User: The target is methionyl-tRNA formyltransferase from Latilactobacillus curvatus: MPINGQRTKLWQATVAETTTDQPAGVIVAINKKDFELAAGNGSVLKITEIQPAGKAKMPVQSFLNGVGKQLAVGQQVVVQDA

The starting antibody Fv, with its heavy (HC) and light (LC) chains each numbered sequentially, is: VH: QVQLVQSGAEVKKPGSSVKVSCKASGGSISTGRLSWVRQAPGQGLEWMGWIFASNGNTNYAQKFQGRVIITADESSNTAYMELNSLKSEDTAVYYCAKDDYIEDSDGNTFYLRALIIWGQGTMVTVSS VL: DIVLTQTPLSLPVSLGDQASISCRSSQSLLDSKGNTQLHWYLQKPGQSPKLLIYKASNRLSGVPDRFSGSGSGTDFTLKISRVEAEDLGVYFCSQNLLRTPITFGAGTKLELK

Here is the predicted structure of the unmutated complex.
């Protein structure tokens, strides 16, 4: 996932209790402790743990308050399993 | 805060085409879907189709399939709707309207699949 | 296509009255995750429609609390607890289930007696 121009791994994801028709990889929600991605089949993934390039894995809340502060809804990202 | 401003009214002959523009300001046309909805005088609302400007994907109502072309130009932040082979029953106000992200009272931001932001409408009159 | 039937088509009121508008869908509007995909719009004379209520019961920011939406599955209601002059116009329900064409009810005109 190209966040801040660097590859980022998604460590913890669950299926969200919502649906979307947004293209796969689009950020459809940003909340205090997680963000949500369109999966491309109508389902949505809730991401709770992430690993930015060159860093330890961290909770998404910490990410959004720090290195991930520029993450925005509508941004398209490329998902990579950890 | 996103605003949609449409091109001006048009008077057309039967058999001709019309192309209506819809320019976004205060936000991107690429966030969510942009739909075109029309309303004949004194009548209800009729959805014509949508576009995802981010990838160009469209979906048209069956009634308009083959007559409507919806496009978007991200560089000018503008969407277009072209309706071909006009008839008198195409006389209507044409609206662009888009989905977008909304913020709740807790500061969460999420995509809402609903026509939240509407242009002012463009009257298209088809008469001989 | 999913058909939405609104009743009444015309609703004459006095200011201060409670108003109630029904929308009935030909199919359930619950999506695969149990979220209701029914929205309410108001179109005032000479204006574009404006979203009031999304997902059956959620007021959009800035919509007065005298508006409330309810319902499930196929039967939905919009209520106005005390009608004000600014509430007059045509109310539309609309559905937006995933992978279906967007459709609207025919509208309910809220007007003074």
């Amino acid at each position: 996932m190209p966040i801040n121009g660097q590859r980022t791994k998604l460590w913890q994801a669950t299926v969200a209790e919502t649906t979307t028709d947004q293209p796969a990889g689009v950020i459809v929600a940003i909340n205090k402790k997680d963000f949500e991605l369109a999966a491309g089949n109508g389902s949505v993934l809730k991401i709770t743990e992430i690993q930015p390039a060159g860093k330890a894995k961290m909770p998404v809340q910490s990410f959004l308050n720090g290195v991930g502060k520029q993450l925005a809804v509508g941004q398209q990202v490329v998902v990579q399993d950890a | 805060q996103v605003q949609l401003v449409q091109s001006g009214a048009e008077v057309k002959k039967p058999g001709s085409s019309v192309k209506v523009s819809c320019k976004a300001s205060g936000g991107s046309i690429s966030t969510g879907r942009l739909s075109w909805v029309r309303q004949a005088p004194g009548q209800g609302l009729e959805w014509m189709g949508w576009i995802f400007a981010s990838n160009g994907n469209t979906n048209y109502a069956q009634k308009f399939q083959g007559r409507v072309i919806i496009t978007a130009d991200e560089s000018s932040n503008t969407a277009y709707m072209e309706l071909n082979s006009l008839k008198s029953e195409d006389t209507a106000v044409y609206y662009c309207a888009k989905d977008d992200y909304i913020e709740d009272s807790d500061g969460n931001t999420f995509y809402l699949r609903a026509l939240i932001i509407w242009g002012q409408g463009t009257m298209v009159t088809v008469s001989s | 296509d999913i058909v939405l039937t609104q009743t009444p088509l015309s609703l004459p009121v006095s200011l201060g009255d409670q108003a109630s508008i029904s929308c009935r869908s030909s199919q359930s509007l619950l999506d695969s995750k149990g979220n209701t995909q029914l929205h309410w719009y108001l179109q005032k004379p000479g204006q574009s429609p404006k979203l009031l209520i999304y997902k059956a019961s959620n007021r959009l920011s800035g919509v007065p609390d005298r508006f409330s939406g309810s319902g499930s599955g196929t039967d939905f209601t919009l209520k106005i607890s005390r009608v004000e002059a600014e509430d007059l116009g045509v109310y539309f329900c609309s559905q937006n289930l995933l992978r279906t064409p967007i459709t609207f009810g025919a509208g309910t005109k809220l007007e003074l007696k």

Model: All structures and binding effects here are computed, not measured.

User: Tell me plainly whether tyrosine in place of LC Asp31, with threonine in place of LC Ser32, helps or harms predicted binding.

Model: It harms it greatly. In the parent, here the starting design, Asp31 hydrogen-bonds to target Thr19 and Ser32 grazes it. The candidate has no reliable pose, so any crowding by the larger side chains is conjecture.

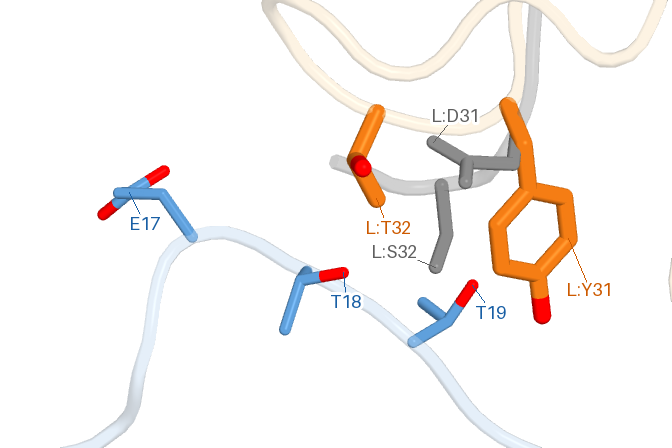
LC Tyr31 and Thr32 overlaid on the parent's pose near target Glu17 to Thr19, with old side chains gray, new ones orange and target residues blue. Here and below, any dashes link polar atoms that lie close in one sampled model; the text follows the consensus of the predictions, so the two can differ.

User: Aspartate in place of LC Asn35 and asparagine in place of LC Arg99: keep or toss?

Model: Toss; predicted binding worsens sharply. The original residues hydrogen-bond to the target backbone at Glu17 and Asn41, respectively. Aspartate might be repelled by Glu17 and asparagine might fall short, but no dependable pose emerges to show either.

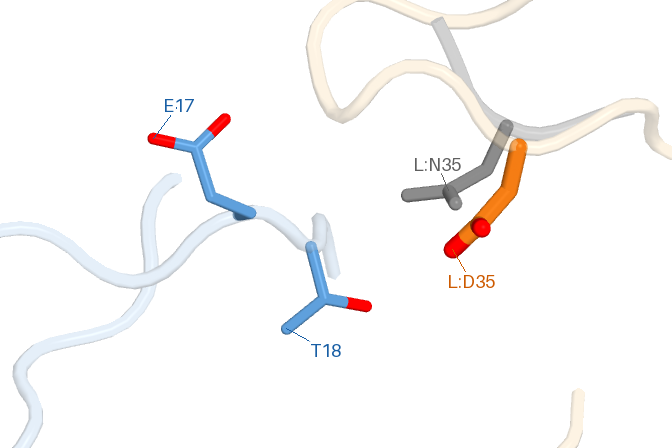
LC Asp35 overlaid on the parent's pose near target Glu17 and Thr18.

User: With arginine in place of HC Phe52 and glutamate in place of HC Ser54, does the candidate hold on more tightly?

Model: Seemingly not; its modelled grip loosens drastically. Phe52 rests against target Asp21, Gln22 and Pro23, while Ser54 brushes Pro23. Two long, charged side chains may fit poorly there, though the candidate's placement is uncertain.

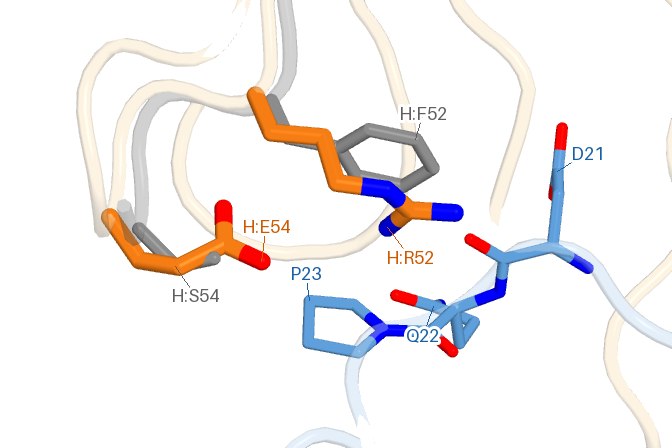
HC Arg52 and Glu54 overlaid on the parent's pose near target Asp21 to Pro23.

User: Is it correct that histidine in place of HC Arg113, with asparagine in place of LC Leu98, outperforms the parent?

Model: Incorrect; it is predicted to underperform badly. Arg113 forms a salt bridge with target Asp21, and Leu98 lies against Thr20 and Asp21. The replacements give up charge and hydrophobic surface around one spot, and no convincing pose results.

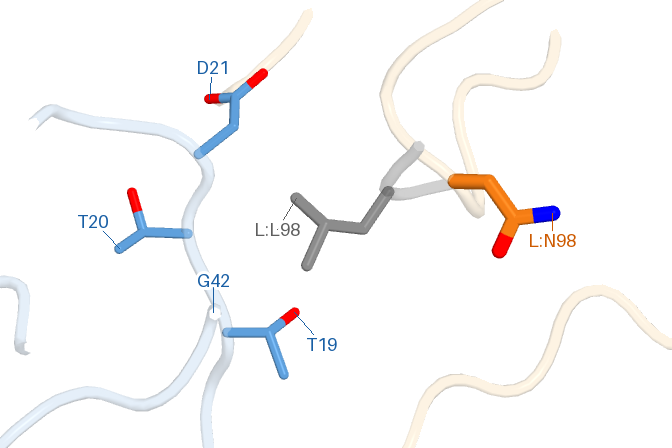
LC Asn98 overlaid on the parent's pose near target Thr19 to Asp21 and Gly42.

User: Does tyrosine in place of HC Trp50, with histidine in place of HC Phe52, help or harm?

Model: It harms predicted binding severely. Trp50 has no consistent target contact, though it might support the loops, while Phe52 covers target Asp21 to Pro23. With no trustworthy pose, the contacts leave the loss unexplained.

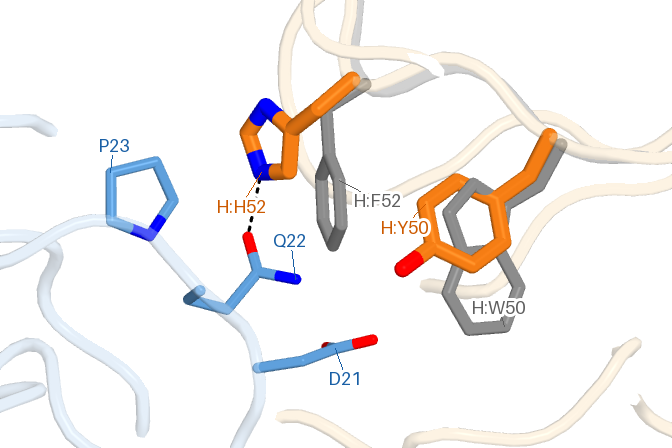
HC Tyr50 and His52 with target Asp21 to Pro23.

User: Aspartate in place of HC Arg33 and tryptophan in place of HC Asn108: keep or toss?

Model: Toss; computed binding is far weaker. Arg33 pairs with target Asp21, and Asn108 sits against target Asn31. The candidate's pose is unresolved, but facing one aspartate with another plausibly hurts, as might the bulky tryptophan.

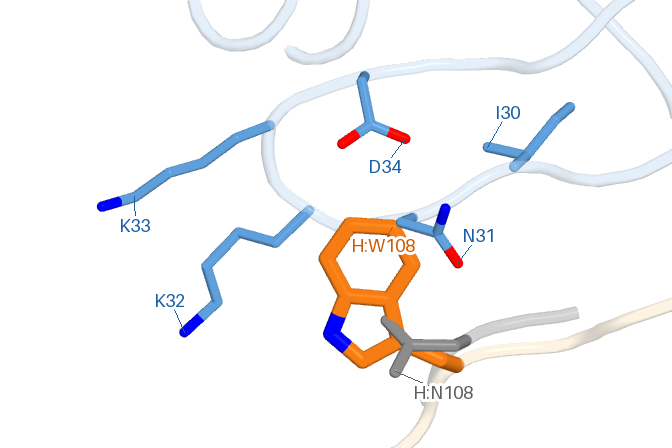
HC Trp108 overlaid on the parent's pose near target Ile30 to Asp34.

User: With isoleucine in place of HC Tyr101 and proline in place of LC Asp31, is the hold tighter?

Model: Seemingly yes; it is predicted to be much tighter, and this becomes the parent. Tyr101 hydrogen-bonds to target Gln22 and the backbone of Ile27 and Gly74, and contacts Val28, Val73 and Gly74. Ile101 retains only Val73, while Pro31 gives up the bond to target Thr19.

Elsewhere, HC Phe52, Thr109 and Arg113 shed some packing, and HC Asp99 approaches the like-charged target Asp21. However, HC Tyr111 now reaches target Val73 and Gly74. Perhaps isoleucine makes room for it, or proline stiffens its own loop; the two effects cannot be separated.

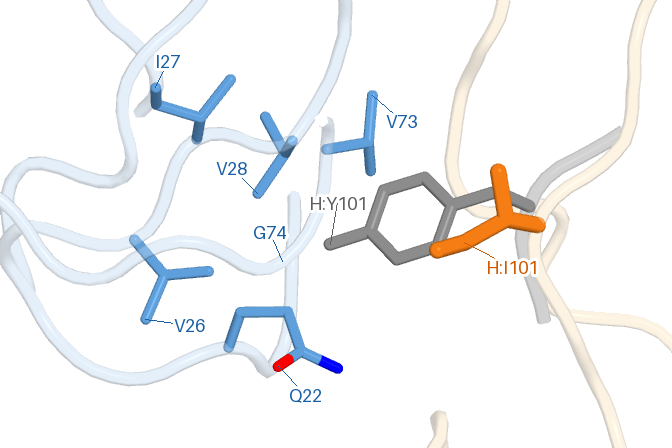
HC Ile101 with target Gln22, Val26 to Val28, Val73 and Gly74.

User: Is it correct that asparagine in place of HC Phe52, with glutamate in place of LC Lys33, outperforms this parent?

Model: Correct; predicted binding improves, and both replacements carry forward. Phe52 leans on target Asp21, whereas Asn52 makes no lasting contact. Lys33 only skims target Glu17, but Glu33 hydrogen-bonds to Thr19. HC Asp99 also no longer sits close to target Asp21. The new bond and eased repulsion may both contribute.

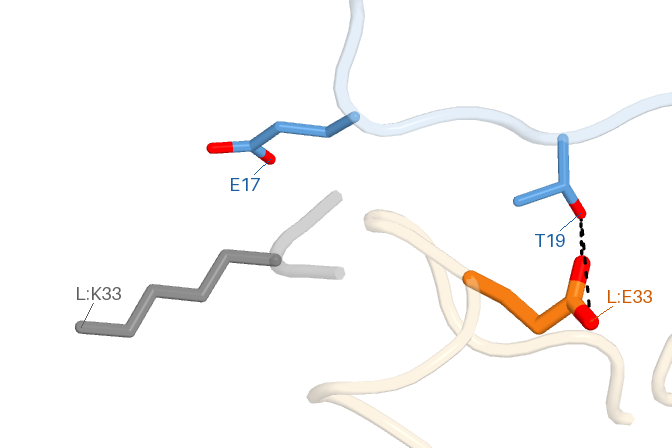
LC Glu33 near target Glu17 and Thr19, with the previous binder overlaid on the new pose.

User: Does lysine in place of HC Arg33, with leucine in place of HC Tyr111, help or harm?

Model: It harms predicted binding. Lysine preserves the salt bridge to target Asp21. Leucine keeps tyrosine's contact with target Gln22 and backbone bond to Val28, but loses the packing against Val28, Val73 and Gly74. That lost coverage is a likely cause, along with HC Asp99 nearing target Asp21 again.

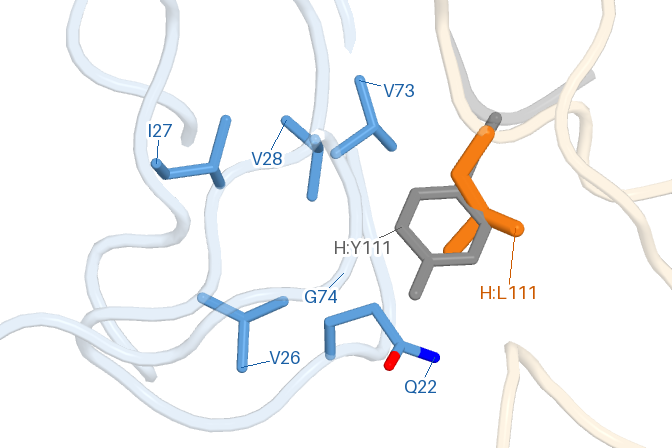
HC Leu111 with target Gln22, Val26 to Val28, Val73 and Gly74.

User: Leucine in place of HC Thr109 and threonine in place of LC Asn35: keep or toss?

Model: Toss; modelled binding worsens. Position 109 retains its backbone bond to target Ile30, and position 35 loses just a glancing touch on target Thr18. These contacts explain little, although threonine's branched shape may better favor strand-like pairing at 109.

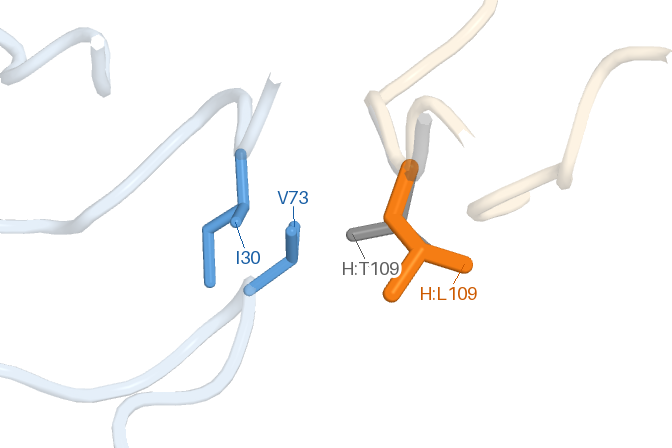
HC Leu109 with target Ile30 and Val73.

User: With threonine in place of HC Arg33 and proline in place of LC Glu33, does it grip more tightly?

Model: Seemingly not; the predicted grip is far looser. The salt bridge to target Asp21 dwindles to a faint touch, and proline cannot make glutamate's hydrogen bond to target Thr19. Two polar anchors go together, and either could matter.

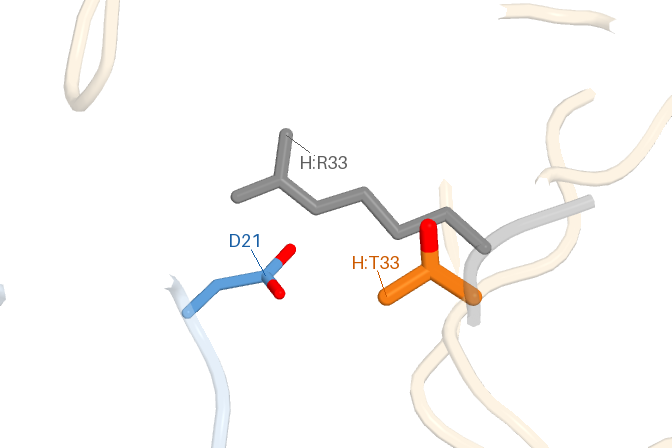
HC Thr33 with target Asp21.

User: Is it correct that histidine in place of HC Ile101, with tyrosine in place of HC Phe110, beats the parent?

Model: Incorrect; it falls far behind in the predictions. Ile101 nestles against target Val73, and Phe110 against Ala29. More polar side chains may suit these hydrophobic partners poorly, but the candidate has no credible pose to confirm it.

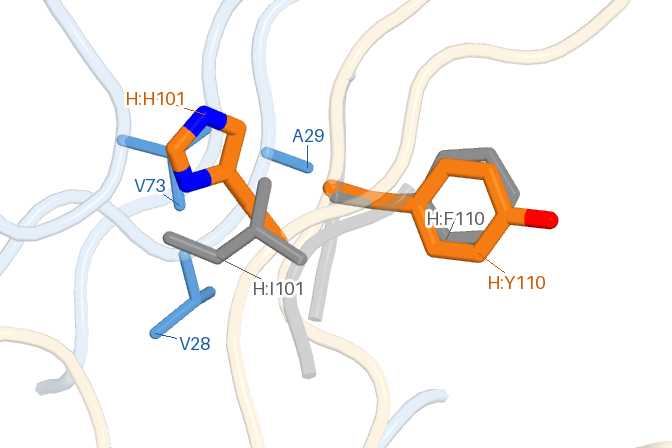
HC His101 and Tyr110 with target Val28, Ala29 and Val73.

User: Tell me plainly whether glutamine in place of HC Asn108, with asparagine in place of LC Leu98, helps or harms.

Model: It harms predicted binding greatly. Gln108 still meets target Asn31 and adds a hydrogen bond to the Lys32 backbone. Asn98 trades leucine's packing on target Thr20 and Asp21 for packing and a hydrogen bond at Thr19. HC Asn52 also bonds to target Asp21. The extra bonds may not repay the lost hydrophobic cover, which fits the earlier Asn98 result, though neither candidate isolates it.

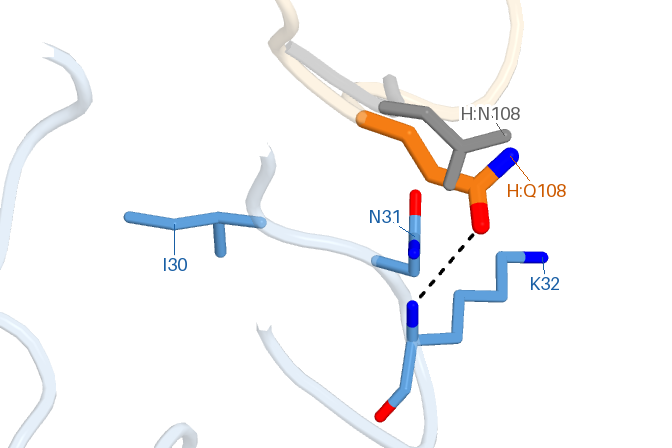
HC Gln108 with target Ile30 to Lys32.

User: Asparagine in place of HC Arg33 and tyrosine in place of LC Arg99: keep or toss?

Model: Either; predicted binding is about the same, so the parent stays. Asn33 swaps the salt bridge with target Asp21 for a hydrogen bond, and Tyr99 bonds to the target backbone at Gly42 instead of Asn41. Neutral donors apparently suffice, unless one replacement offsets the other.

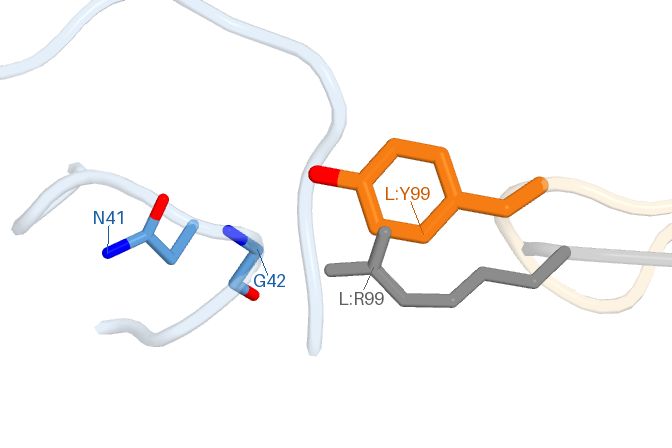
LC Tyr99 with target Asn41 and Gly42.

User: With tyrosine in place of HC Phe110 and glycine in place of HC Arg113, is the hold tighter?

Model: Seemingly not; it loosens greatly in the model. Tyr110 preserves the contact with target Ala29. Arg113, which in this parent hydrogen-bonds to the side chain and backbone of target Thr19, loses both links as glycine, and HC Tyr111 slips off target Gly74. The missing arginine is a natural suspect, but Tyr110 appears in the earlier decline too.

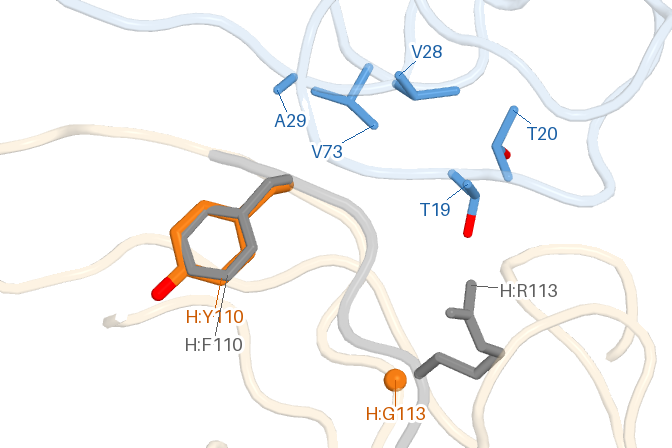
HC Tyr110 and Gly113 with target Thr19, Thr20, Val28, Ala29 and Val73.

User: Is it correct that tyrosine in place of HC Thr109, with aspartate in place of LC Glu33, outperforms the parent?

Model: Incorrect; it is predicted to do far worse. Tyr109 keeps the backbone bond to target Ile30 but, like leucine, adds no contact for its bulk. Aspartate, one carbon shorter than glutamate, only grazes target Thr19, suggesting that reach matters for this hydrogen bond.

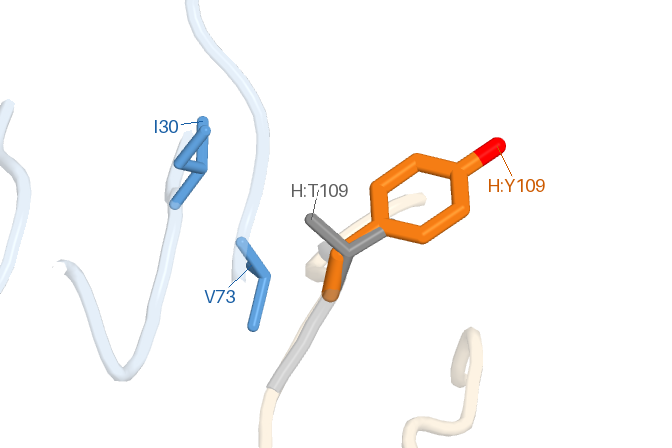
HC Tyr109 with target Ile30 and Val73.

User: Which design comes out best, and what does this target want?

Model: The best carries HC Asn52 and Ile101 with LC Pro31 and Glu33: VH: QVQLVQSGAEVKKPGSSVKVSCKASGGSISTGRLSWVRQAPGQGLEWMGWINASNGNTNYAQKFQGRVIITADESSNTAYMELNSLKSEDTAVYYCAKDDIIEDSDGNTFYLRALIIWGQGTMVTVSS VL: DIVLTQTPLSLPVSLGDQASISCRSSQSLLPSEGNTQLHWYLQKPGQSPKLLIYKASNRLSGVPDRFSGSGSGTDFTLKISRVEAEDLGVYFCSQNLLRTPITFGAGTKLELK

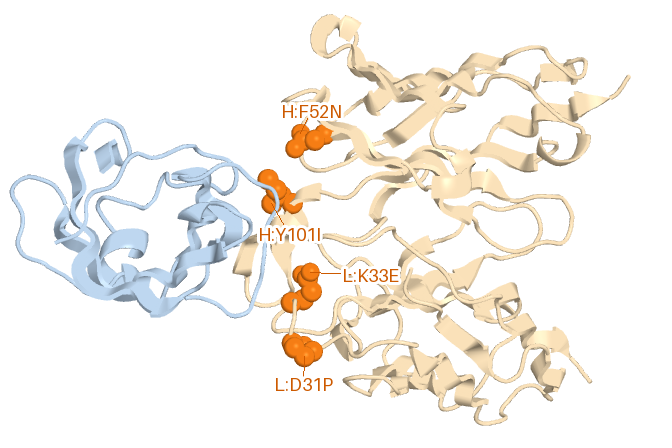
The final complex, with the target pale blue, the binder pale orange and side chains that differ from the start as orange spheres.

It is predicted to bind far better than the start, with moderate confidence in the interface. Replacements come in pairs, so single-position preferences are inferences.

The predictions favor backbone pairing of HC Thr109 and Tyr111 with target Ile30 and Val28, supported by hydrophobic packing: HC Phe110 on Ala29, HC Ile101 on Val73, and the Tyr111 ring across Gln22, Val28, Val73 and Gly74.

Along the target's Glu17 to Asp21 loop, they favor LC Leu98 against Thr20 and Asp21, and polar side chains with enough reach: HC Arg113 and LC Glu33 for Thr19, and a hydrogen-bond donor at HC 33 for Asp21. LC Gly34 bonds to the target backbone at Glu17, and a long donor at LC 99 does so at Asn41 or Gly42.

They argue against acidic residues facing target Asp21, extra bulk at HC 108 or 109, tyrosine at HC 110, and trading hydrophobic cover at LC 98 for more hydrogen bonds.